The target was a calmodulin-binding protein from flowering plants (Mesangiospermae), possibly a single domain, with the sequence: MGNSAAQIDPRHRYGHNLHFYYDIWFKSESNQPFFYWLDVGDGREINLDKCSRNKLQNQCIEYLGPKERETYEVIVEDGRLVYKQSKMPVATTEGSKWIFVLSTSRVLYVGQKKKGKFQHSSFLSGGATTSSGRLVAVEGVLKAIWPYSGHYLPTEENFKEFIVFLRRNNVDLSNVKVNI

The starting binder was an antibody Fv, numbered sequentially along each chain: VH: QVQLVQSGAEVKKPGASVKVSCKASGYTSTLSADHWVRQAPGQGLEWMGTIFPDVDLTNYAQKFQGRVSMTRDTSTSTVYMELSSLRYEDTAVYYCARVVLSREEEDGGFYYVLRDYWGQGTLVTVSS VL: QSVLTQPASVSGSPGQSITISCTGTSSDIGDGDFVSWYQQHPGKAPKLMIYEDSKRASGVSSRFSGSKSGNTASLTISGLQAEDEADYYCFSQLPSDGNVFGGGTKLTVL

Co-folded model of the target and the binder:
Amino acid sequence: MGNSAAQIDPRHRYGHNLHFYYDIWFKSESNQPFFYWLDVGDGREINLDKCSRNKLQNQCIEYLGPKERETYEVIVEDGRLVYKQSKMPVATTEGSKWIFVLSTSRVLYVGQKKKGKFQHSSFLSGGATTSSGRLVAVEGVLKAIWPYSGHYLPTEENFKEFIVFLRRNNVDLSNVKVNI
Amino acid sequence: QVQLVQSGAEVKKPGASVKVSCKASGYTSTLSADHWVRQAPGQGLEWMGTIFPDVDLTNYAQKFQGRVSMTRDTSTSTVYMELSSLRYEDTAVYYCARVVLSREEEDGGFYYVLRDYWGQGTLVTVSS
Amino acid sequence: QSVLTQPASVSGSPGQSITISCTGTSSDIGDGDFVSWYQQHPGKAPKLMIYEDSKRASGVSSRFSGSKSGNTASLTISGLQAEDEADYYCFSQLPSDGNVFGGGTKLTVL
């Protein structure tokens, strides 16, 4: 198995409590597809004591479309990680987890992890990655990386491809700490 | 699965260098790192540095910067730690350790957990 | 220089639970899952028990658990057994200029 979104169960988007709503939809014998029924259709006003709609929506992993992910795209300028769109340097806040994925087309995305809402699979809507992990950067200067995540298979080749990407983009690795 | 065998004990004079080897047997394709840790007699553990064999990357403890060199020989699966300008306080047992991500299956998926492997240790004595 | 402070020794009776503390600055411990715990029996190499503050390494008994609150990490051993008698070291990968071990804690099982 590789670090591929094809191995991620699509049910991870809404969490396991979704089945409470699926059971109602199934018993209703609705002609509406389940997700349409749930979000905009006949089931949109249903609110369960065991799992409120507010709670269900809070358990939904955010998946970014092509335009939305553009704000997370990071490039390297003068050895510094900067967001391509905003031109702001990547600055990871202390006390929070910052995650990255490197796409199969070698595009780097960086964002703050939000438990239950935003994770490695969010960047590419569950699509395949070359590499994934966590990082620390201060004013765009990369300080540390963790070259693995719980959602994608971390191989030595995946780590090597990420290091090659950084070196090709003139990131100075001499003072970068790699944590395993 | 993985076994680390280190070179034998050494006695060195102050000012000399020592090169300790750590040969791995066994195989893994998952992400790994090789650490060097020393322990002076009756003392605690001290991290010296880490080498990532497949990407030619090292991280050294600042205390040893300039005196330590970690290298690999991929053809023999051997990692080396060389400590130069030896002092009496460098007398210690020197350990190599390999930390790997090991895949485990649970609930229809899989996740990664760390596993460590340690060499037997190499006593280096600095004595005149 | 970074310093991780552990008690020099702790003791407990078989079947009891004990906790070993590891305290540093926010630059040494902080948030972000950087703390590991190692066990070392006399004359033996260390063994990884806990990583990323609270995750058990492969093959480690569920009697061992890790936690962190503020700048203090804790290793808790429940159902204490004679074989748990060893030295225990916390280890942090947070410091940007290197990794650091705590001074170690000798656990005695009475």

The site combined a helix carrying Glu156, Phe159, Ile163 and Arg167, strands carrying Arg134, Trp146 and Lys177 to Asn179, and loop residues including Tyr148, Pro154 and Ile180. The heavy chain initially covered the helix and neighboring loops, while the light chain reached Arg134, Trp146, Tyr148 and Lys177. All structures and effects on binding described here were computed, and none was measured.

## Trial 1: heavy-chain 54 and 110

The heavy chain received serine in place of Asp54 and tyrosine in place of Phe110. Asp54, in CDR-H2, lay near the like-charged target Glu156, while Phe110 had no consistent contact. The pair was predicted to improve binding and became the parent sequence, the basis for subsequent changes. Ser54 hydrogen-bonded to Glu156, and Tyr110 remained unengaged. Relief of charge repulsion was the likely reason, although neither change was tested alone.

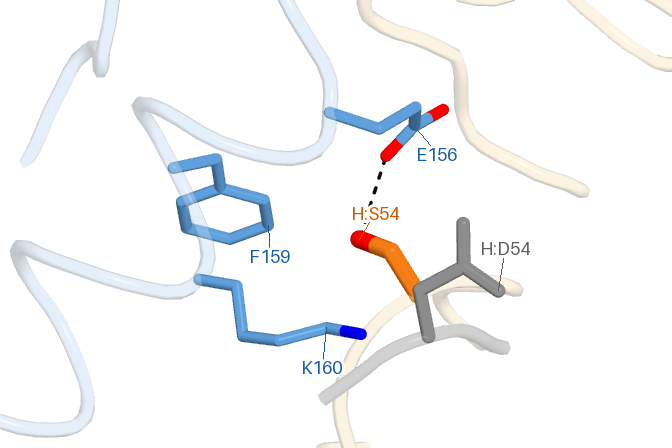
Serine (orange) in place of heavy-chain Asp54 (gray), with target Glu156, Phe159 and Lys160 (blue). These views use one predicted model apiece and draw its polar contacts as dashes; some don't hold up in repeat predictions, and the text doesn't count them.

## Trial 2: heavy-chain 31

Proline was tried in place of heavy-chain Leu31. This CDR-H1 leucine rested against target Pro147, Tyr148, Pro154, Phe159 and Ile180 and formed a backbone hydrogen bond with Pro154. The calculation disfavored the change. Proline touched Pro154, Thr155 and Phe159 but lost the other contacts and the hydrogen bond. Its compact ring, which leaves no backbone NH, probably fitted this hydrophobic patch poorly.

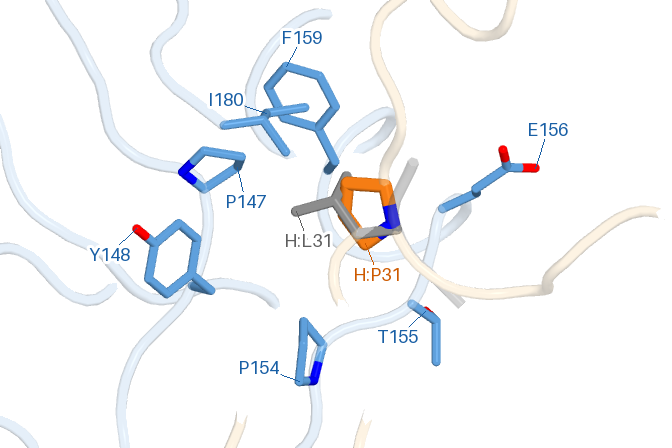
Proline in place of heavy-chain Leu31, with target residues including Pro147, Tyr148, Pro154 and Ile180.

## Trial 3: heavy-chain 31 again

Valine was next put in place of the same Leu31, which spanned the patch from target Pro147 to Ile180. This change was predicted to impair binding. Valine kept the backbone bond to Pro154 and touched Thr155, Phe159 and Ile180, but fell short of Pro147 and Tyr148. As proline had also lost those contacts, side-chain reach appeared to matter.

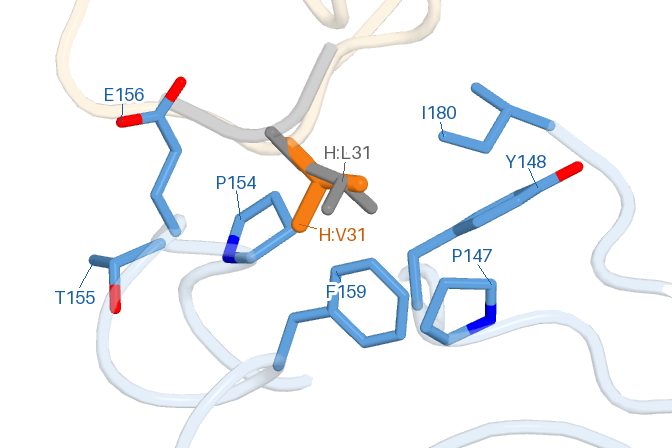
Valine in place of heavy-chain Leu31, with target residues including Pro147, Tyr148, Pro154 and Phe159.

## Trial 4: heavy-chain 53 and light-chain 94

Isoleucine in place of heavy-chain Pro53 was combined with valine in place of light-chain Leu94. Pro53 grazed target Glu156, and the Leu94 backbone hydrogen-bonded to target Lys177. The combination was disfavored by the calculation. Val94 kept that bond, Ile53 made no lasting contact, and light-chain Pro95 lost a backbone bond to target Asn179. Removing proline may have loosened CDR-H2, but the contacts did not establish a cause.

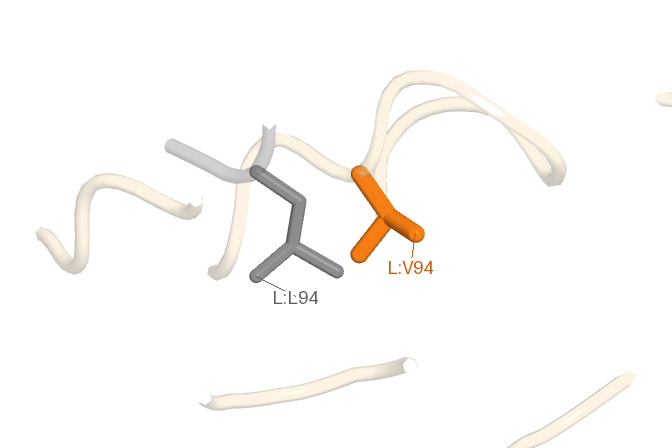
Valine in place of light-chain Leu94, with no target residue near enough to be drawn.

## Trial 5: heavy-chain 32

Methionine was introduced in place of heavy-chain Ser32, which hydrogen-bonded to target Glu156. Predicted binding was essentially unchanged, and the parent sequence was kept. Methionine lay against Glu156 without hydrogen bonding, suggesting that the serine's bonds were dispensable or offset by the new packing.

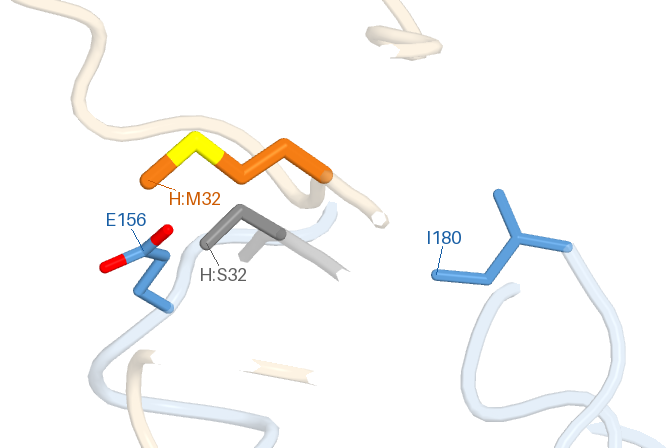
Methionine in place of heavy-chain Ser32, with target Glu156 and Ile180.

## Trial 6: light-chain 96

This trial put glutamine in place of light-chain Ser96, a CDR-L3 residue resting against target Lys143. The calculation showed no clear preference, so serine stayed. Glutamine met the same lysine, and its extra length apparently offered little.

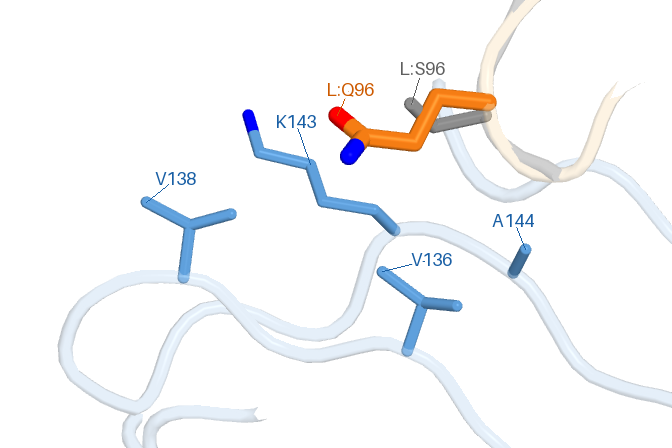
Glutamine in place of light-chain Ser96, with target Val136, Val138, Lys143 and Ala144.

## Trial 7: heavy-chain 29 and light-chain 94

The changes were tyrosine in place of heavy-chain Ser29 and glutamine in place of light-chain Leu94. The old residues made backbone hydrogen bonds to target Glu156 and Lys177, respectively. The pair was predicted to leave binding about the same and was not retained. Both bonds persisted, and Tyr29 added contact with target Thr155. Backbone-mediated bonding probably explained the tolerance for different side chains.

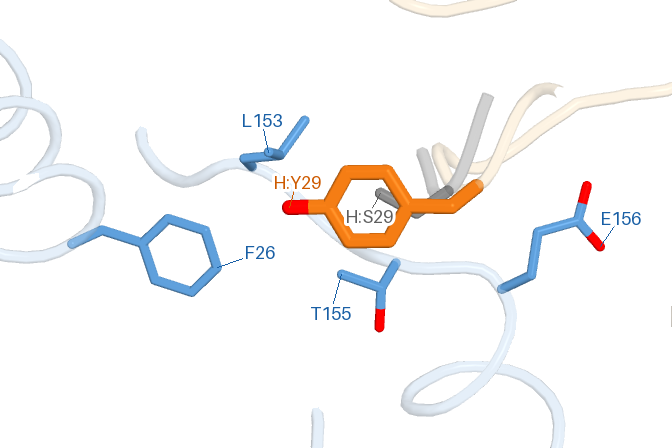
Tyrosine in place of heavy-chain Ser29, with the old binder superimposed on the new pose and target Phe26, Leu153, Thr155 and Glu156 shown.

## Trial 8: light-chain 93

Phenylalanine was tested in place of light-chain Gln93, a CDR-L3 residue hydrogen-bonded to the backbone of target Ile180. The calculation favored this change, and it entered the parent sequence. The ring lay against target Ala144, Trp146, Lys177, Val178 and Asn179. Covering this strand surface with an aromatic group probably outweighed the lost bond and several contacts lost elsewhere, including that of light-chain Phe34 with Trp146.

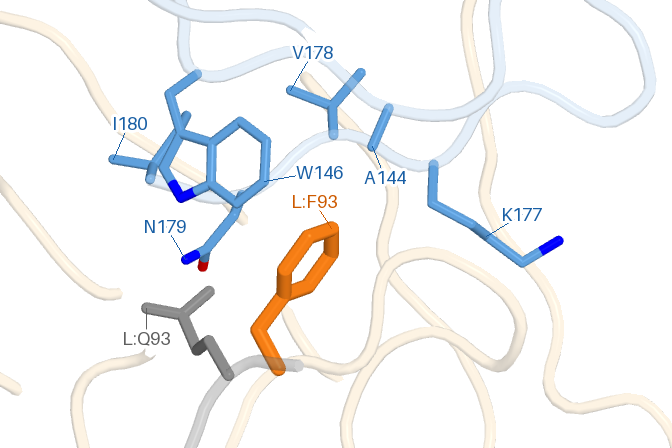
Phenylalanine in place of light-chain Gln93, with target Ala144, Trp146 and Lys177 to Ile180.

## Trial 9: heavy-chain 57, 108 and 109 and light-chain 33

The heavy chain received phenylalanine in place of Leu57, methionine in place of Gly108 and valine in place of Gly109, and the light chain serine in place of Asp33. Leu57 contacted target Val178, the glycines brushed target His19, and Asp33 lightly touched target Arg134. Together the changes were predicted to impair binding. Phe57 added target Val176 and Val109 reached target Phe20, while Met108 was unengaged and Ser33 remained marginal. Replacing flexible glycines may have strained CDR-H3, and a negative charge near Arg134 was removed, but the effects could not be separated.

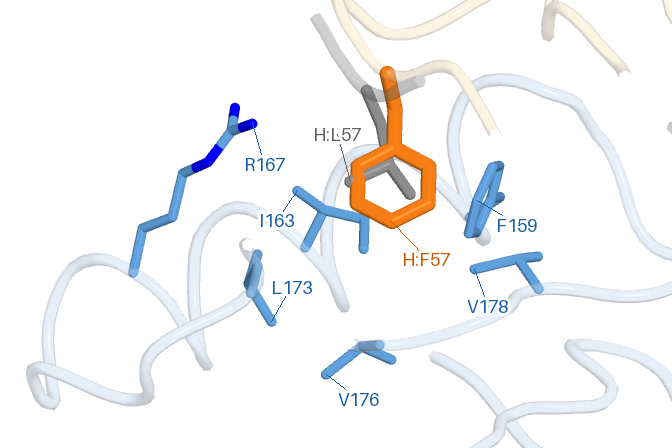
Phenylalanine in place of heavy-chain Leu57, with target residues including Leu173, Val176 and Val178.

## Trial 10: heavy-chain 33, 52, 101 and 105

The heavy chain took isoleucine in place of Ala33, tryptophan in place of both Phe52 and Leu101, and phenylalanine in place of Glu105. Ala33, Phe52 and Leu101 all contacted target Ile180; Phe52 also met Phe159 and Val178, and Leu101 met Tyr148. Glu105 had no regular partner. The set was strongly disfavored by the calculation. Ile33 still touched Ile180, but both tryptophans lost it, and Phe105 found no contact. Enlarging several neighbors of Ile180 at once may have crowded the interface.

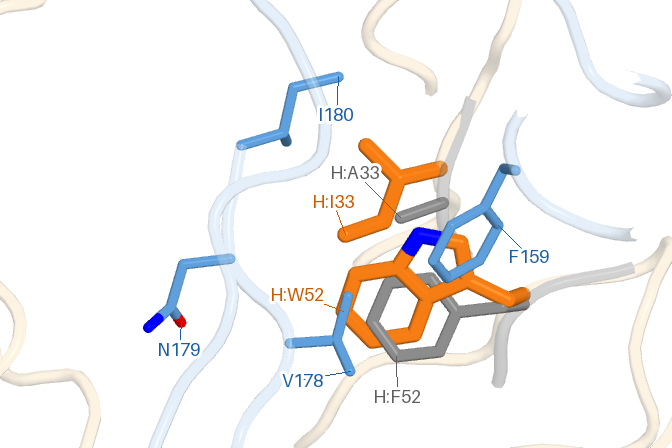
Tryptophan in place of heavy-chain Phe52 and isoleucine in place of heavy-chain Ala33, with target Phe159, Val178, Asn179 and Ile180.

## Trial 11: light-chain 93

Asparagine was put in place of light-chain Phe93, whose ring covered target Ala144, Trp146 and Lys177 to Asn179. The change was predicted to impair binding severely. Asn93 hydrogen-bonded to Asn179 but left the rest of that surface. With both glutamine and asparagine faring worse than phenylalanine, broad nonpolar contact appeared more valuable here than hydrogen bonding.

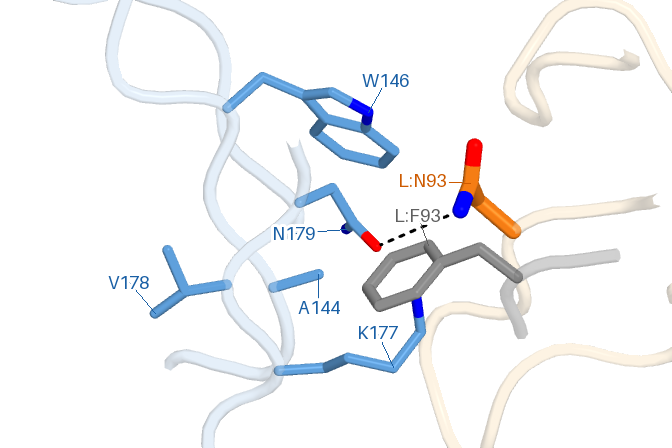
Asparagine in place of light-chain Phe93, with target Ala144, Trp146 and Lys177 to Asn179.

## Trial 12: heavy-chain 30, 56 and 112 and light-chain 96

The heavy-chain changes were isoleucine in place of Thr30, glutamate in place of Asp56 and aspartate in place of Tyr112, accompanied by threonine in place of light-chain Ser96. Tyr112, in CDR-H3, hydrogen-bonded to the target backbone at Ser149, Gly150 and Tyr152 and rested against Pro154. Asp56 had a backbone bond to target Arg167, while Thr30 and Ser96 were peripheral. The calculation heavily disfavored the combination. All the new residues made only glancing contact. Losing the tyrosine's hold on the target loop was the likeliest cause, though it was not isolated.

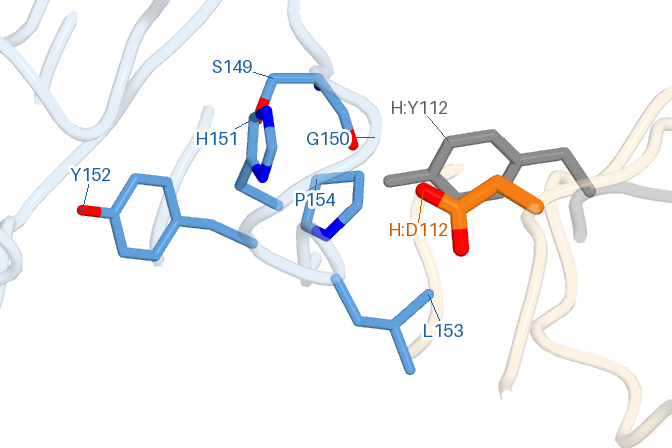
Aspartate in place of heavy-chain Tyr112, with the target loop from Ser149 to Pro154.

## Trial 13: heavy-chain 30 and 31 and light-chain 94 and 99

The heavy chain received serine in place of Thr30 and isoleucine in place of Leu31, and the light chain alanine in place of Leu94 and tyrosine in place of Asn99. Leu31 occupied its hydrophobic patch, Thr30 skimmed target Pro154 and Glu156, Asn99 grazed target Asn179, and Leu94 no longer had a stable contact. These changes were predicted to improve binding, and all were carried forward.

Tyr99 lay against Asn179 and hydrogen-bonded to it and to the backbone of target Val178 and Ile180. Ile31 touched target Pro147, Thr155 and Ile180, keeping the Pro147 contact that proline and valine had lost. Ser30 stayed marginal and Ala94 unengaged. The tyrosine's bonds offered the most plausible explanation, but no change could be credited individually.

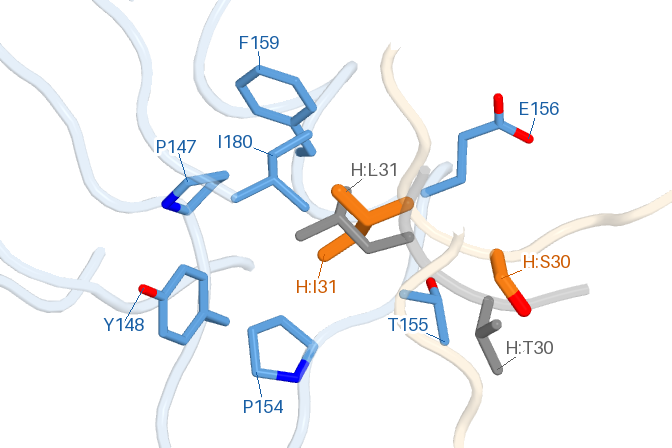
Isoleucine in place of heavy-chain Leu31 and serine in place of heavy-chain Thr30, with target residues including Pro147, Thr155, Glu156 and Ile180.

## Trial 14: light-chain 57 and 95

The light chain received serine in place of Ala57, which had no persistent contact, and isoleucine in place of Pro95, which lay against target Val136 and Trp146. The calculation was indifferent, and the parent sequence stood. Ser57 remained unengaged, and Ile95 kept the proline's contacts while adding target Ala144. Either nonpolar side chain seemed adequate at position 95.

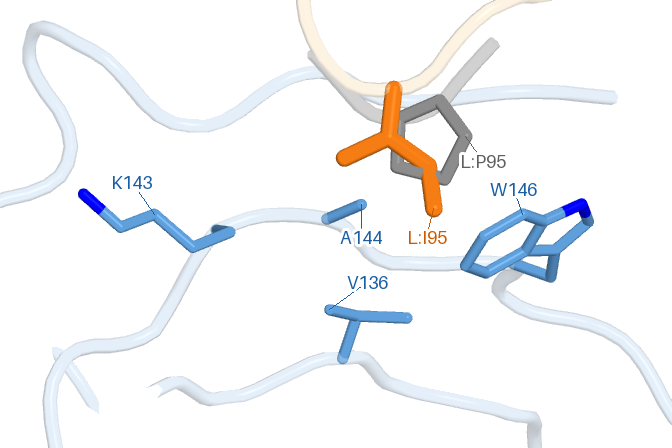
Isoleucine in place of light-chain Pro95, with target Val136, Lys143, Ala144 and Trp146.

## Final design and target preferences

The best design came from trial 13 and had a confidently modelled interface, with predicted binding far better than at the start. It carried heavy-chain Ser30, Ile31, Ser54 and Tyr110 and light-chain Phe93, Ala94 and Tyr99, giving the sequence: VH: QVQLVQSGAEVKKPGASVKVSCKASGYTSSISADHWVRQAPGQGLEWMGTIFPSVDLTNYAQKFQGRVSMTRDTSTSTVYMELSSLRYEDTAVYYCARVVLSREEEDGGYYYVLRDYWGQGTLVTVSS VL: QSVLTQPASVSGSPGQSITISCTGTSSDIGDGDFVSWYQQHPGKAPKLMIYEDSKRASGVSSRFSGSKSGNTASLTISGLQAEDEADYYCFSFAPSDGYVFGGGTKLTVL

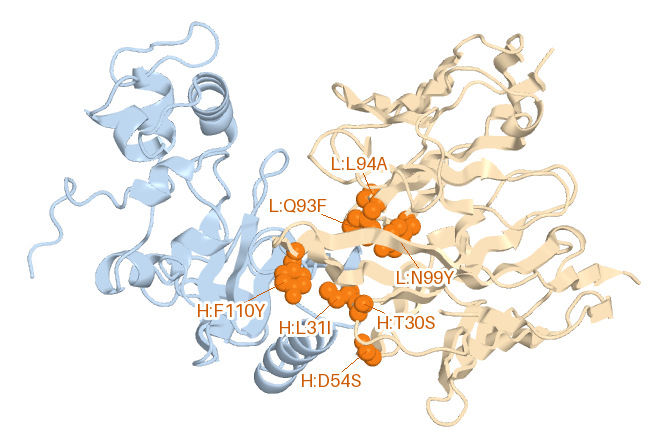
The final complex, with the target in pale blue, the binder in pale orange and side chains differing from the start as orange spheres.

The predictions most clearly favored an aromatic ring at light-chain 93, covering target Ala144, Trp146 and Lys177 to Asn179, and leucine or isoleucine at heavy-chain 31, reaching target Pro147 and Ile180. Grouped changes gave less direct support for a neutral hydrogen-bonding residue at heavy-chain 54 beside target Glu156, and for tyrosines at light-chain 99 and heavy-chain 112 that bonded to the target backbone. Heavy-chain Phe52, Val55 and Leu101 supplied further hydrophobic contact, and light-chain Asp33 formed a salt bridge with target Arg134.

The calculation disfavored polar amides at light-chain 93 and proline or valine at heavy-chain 31. More tentatively, it argued against negative charge beside target Glu156, replacing heavy-chain Pro53, Gly108, Gly109 or Tyr112, and adding several bulky side chains around target Ile180.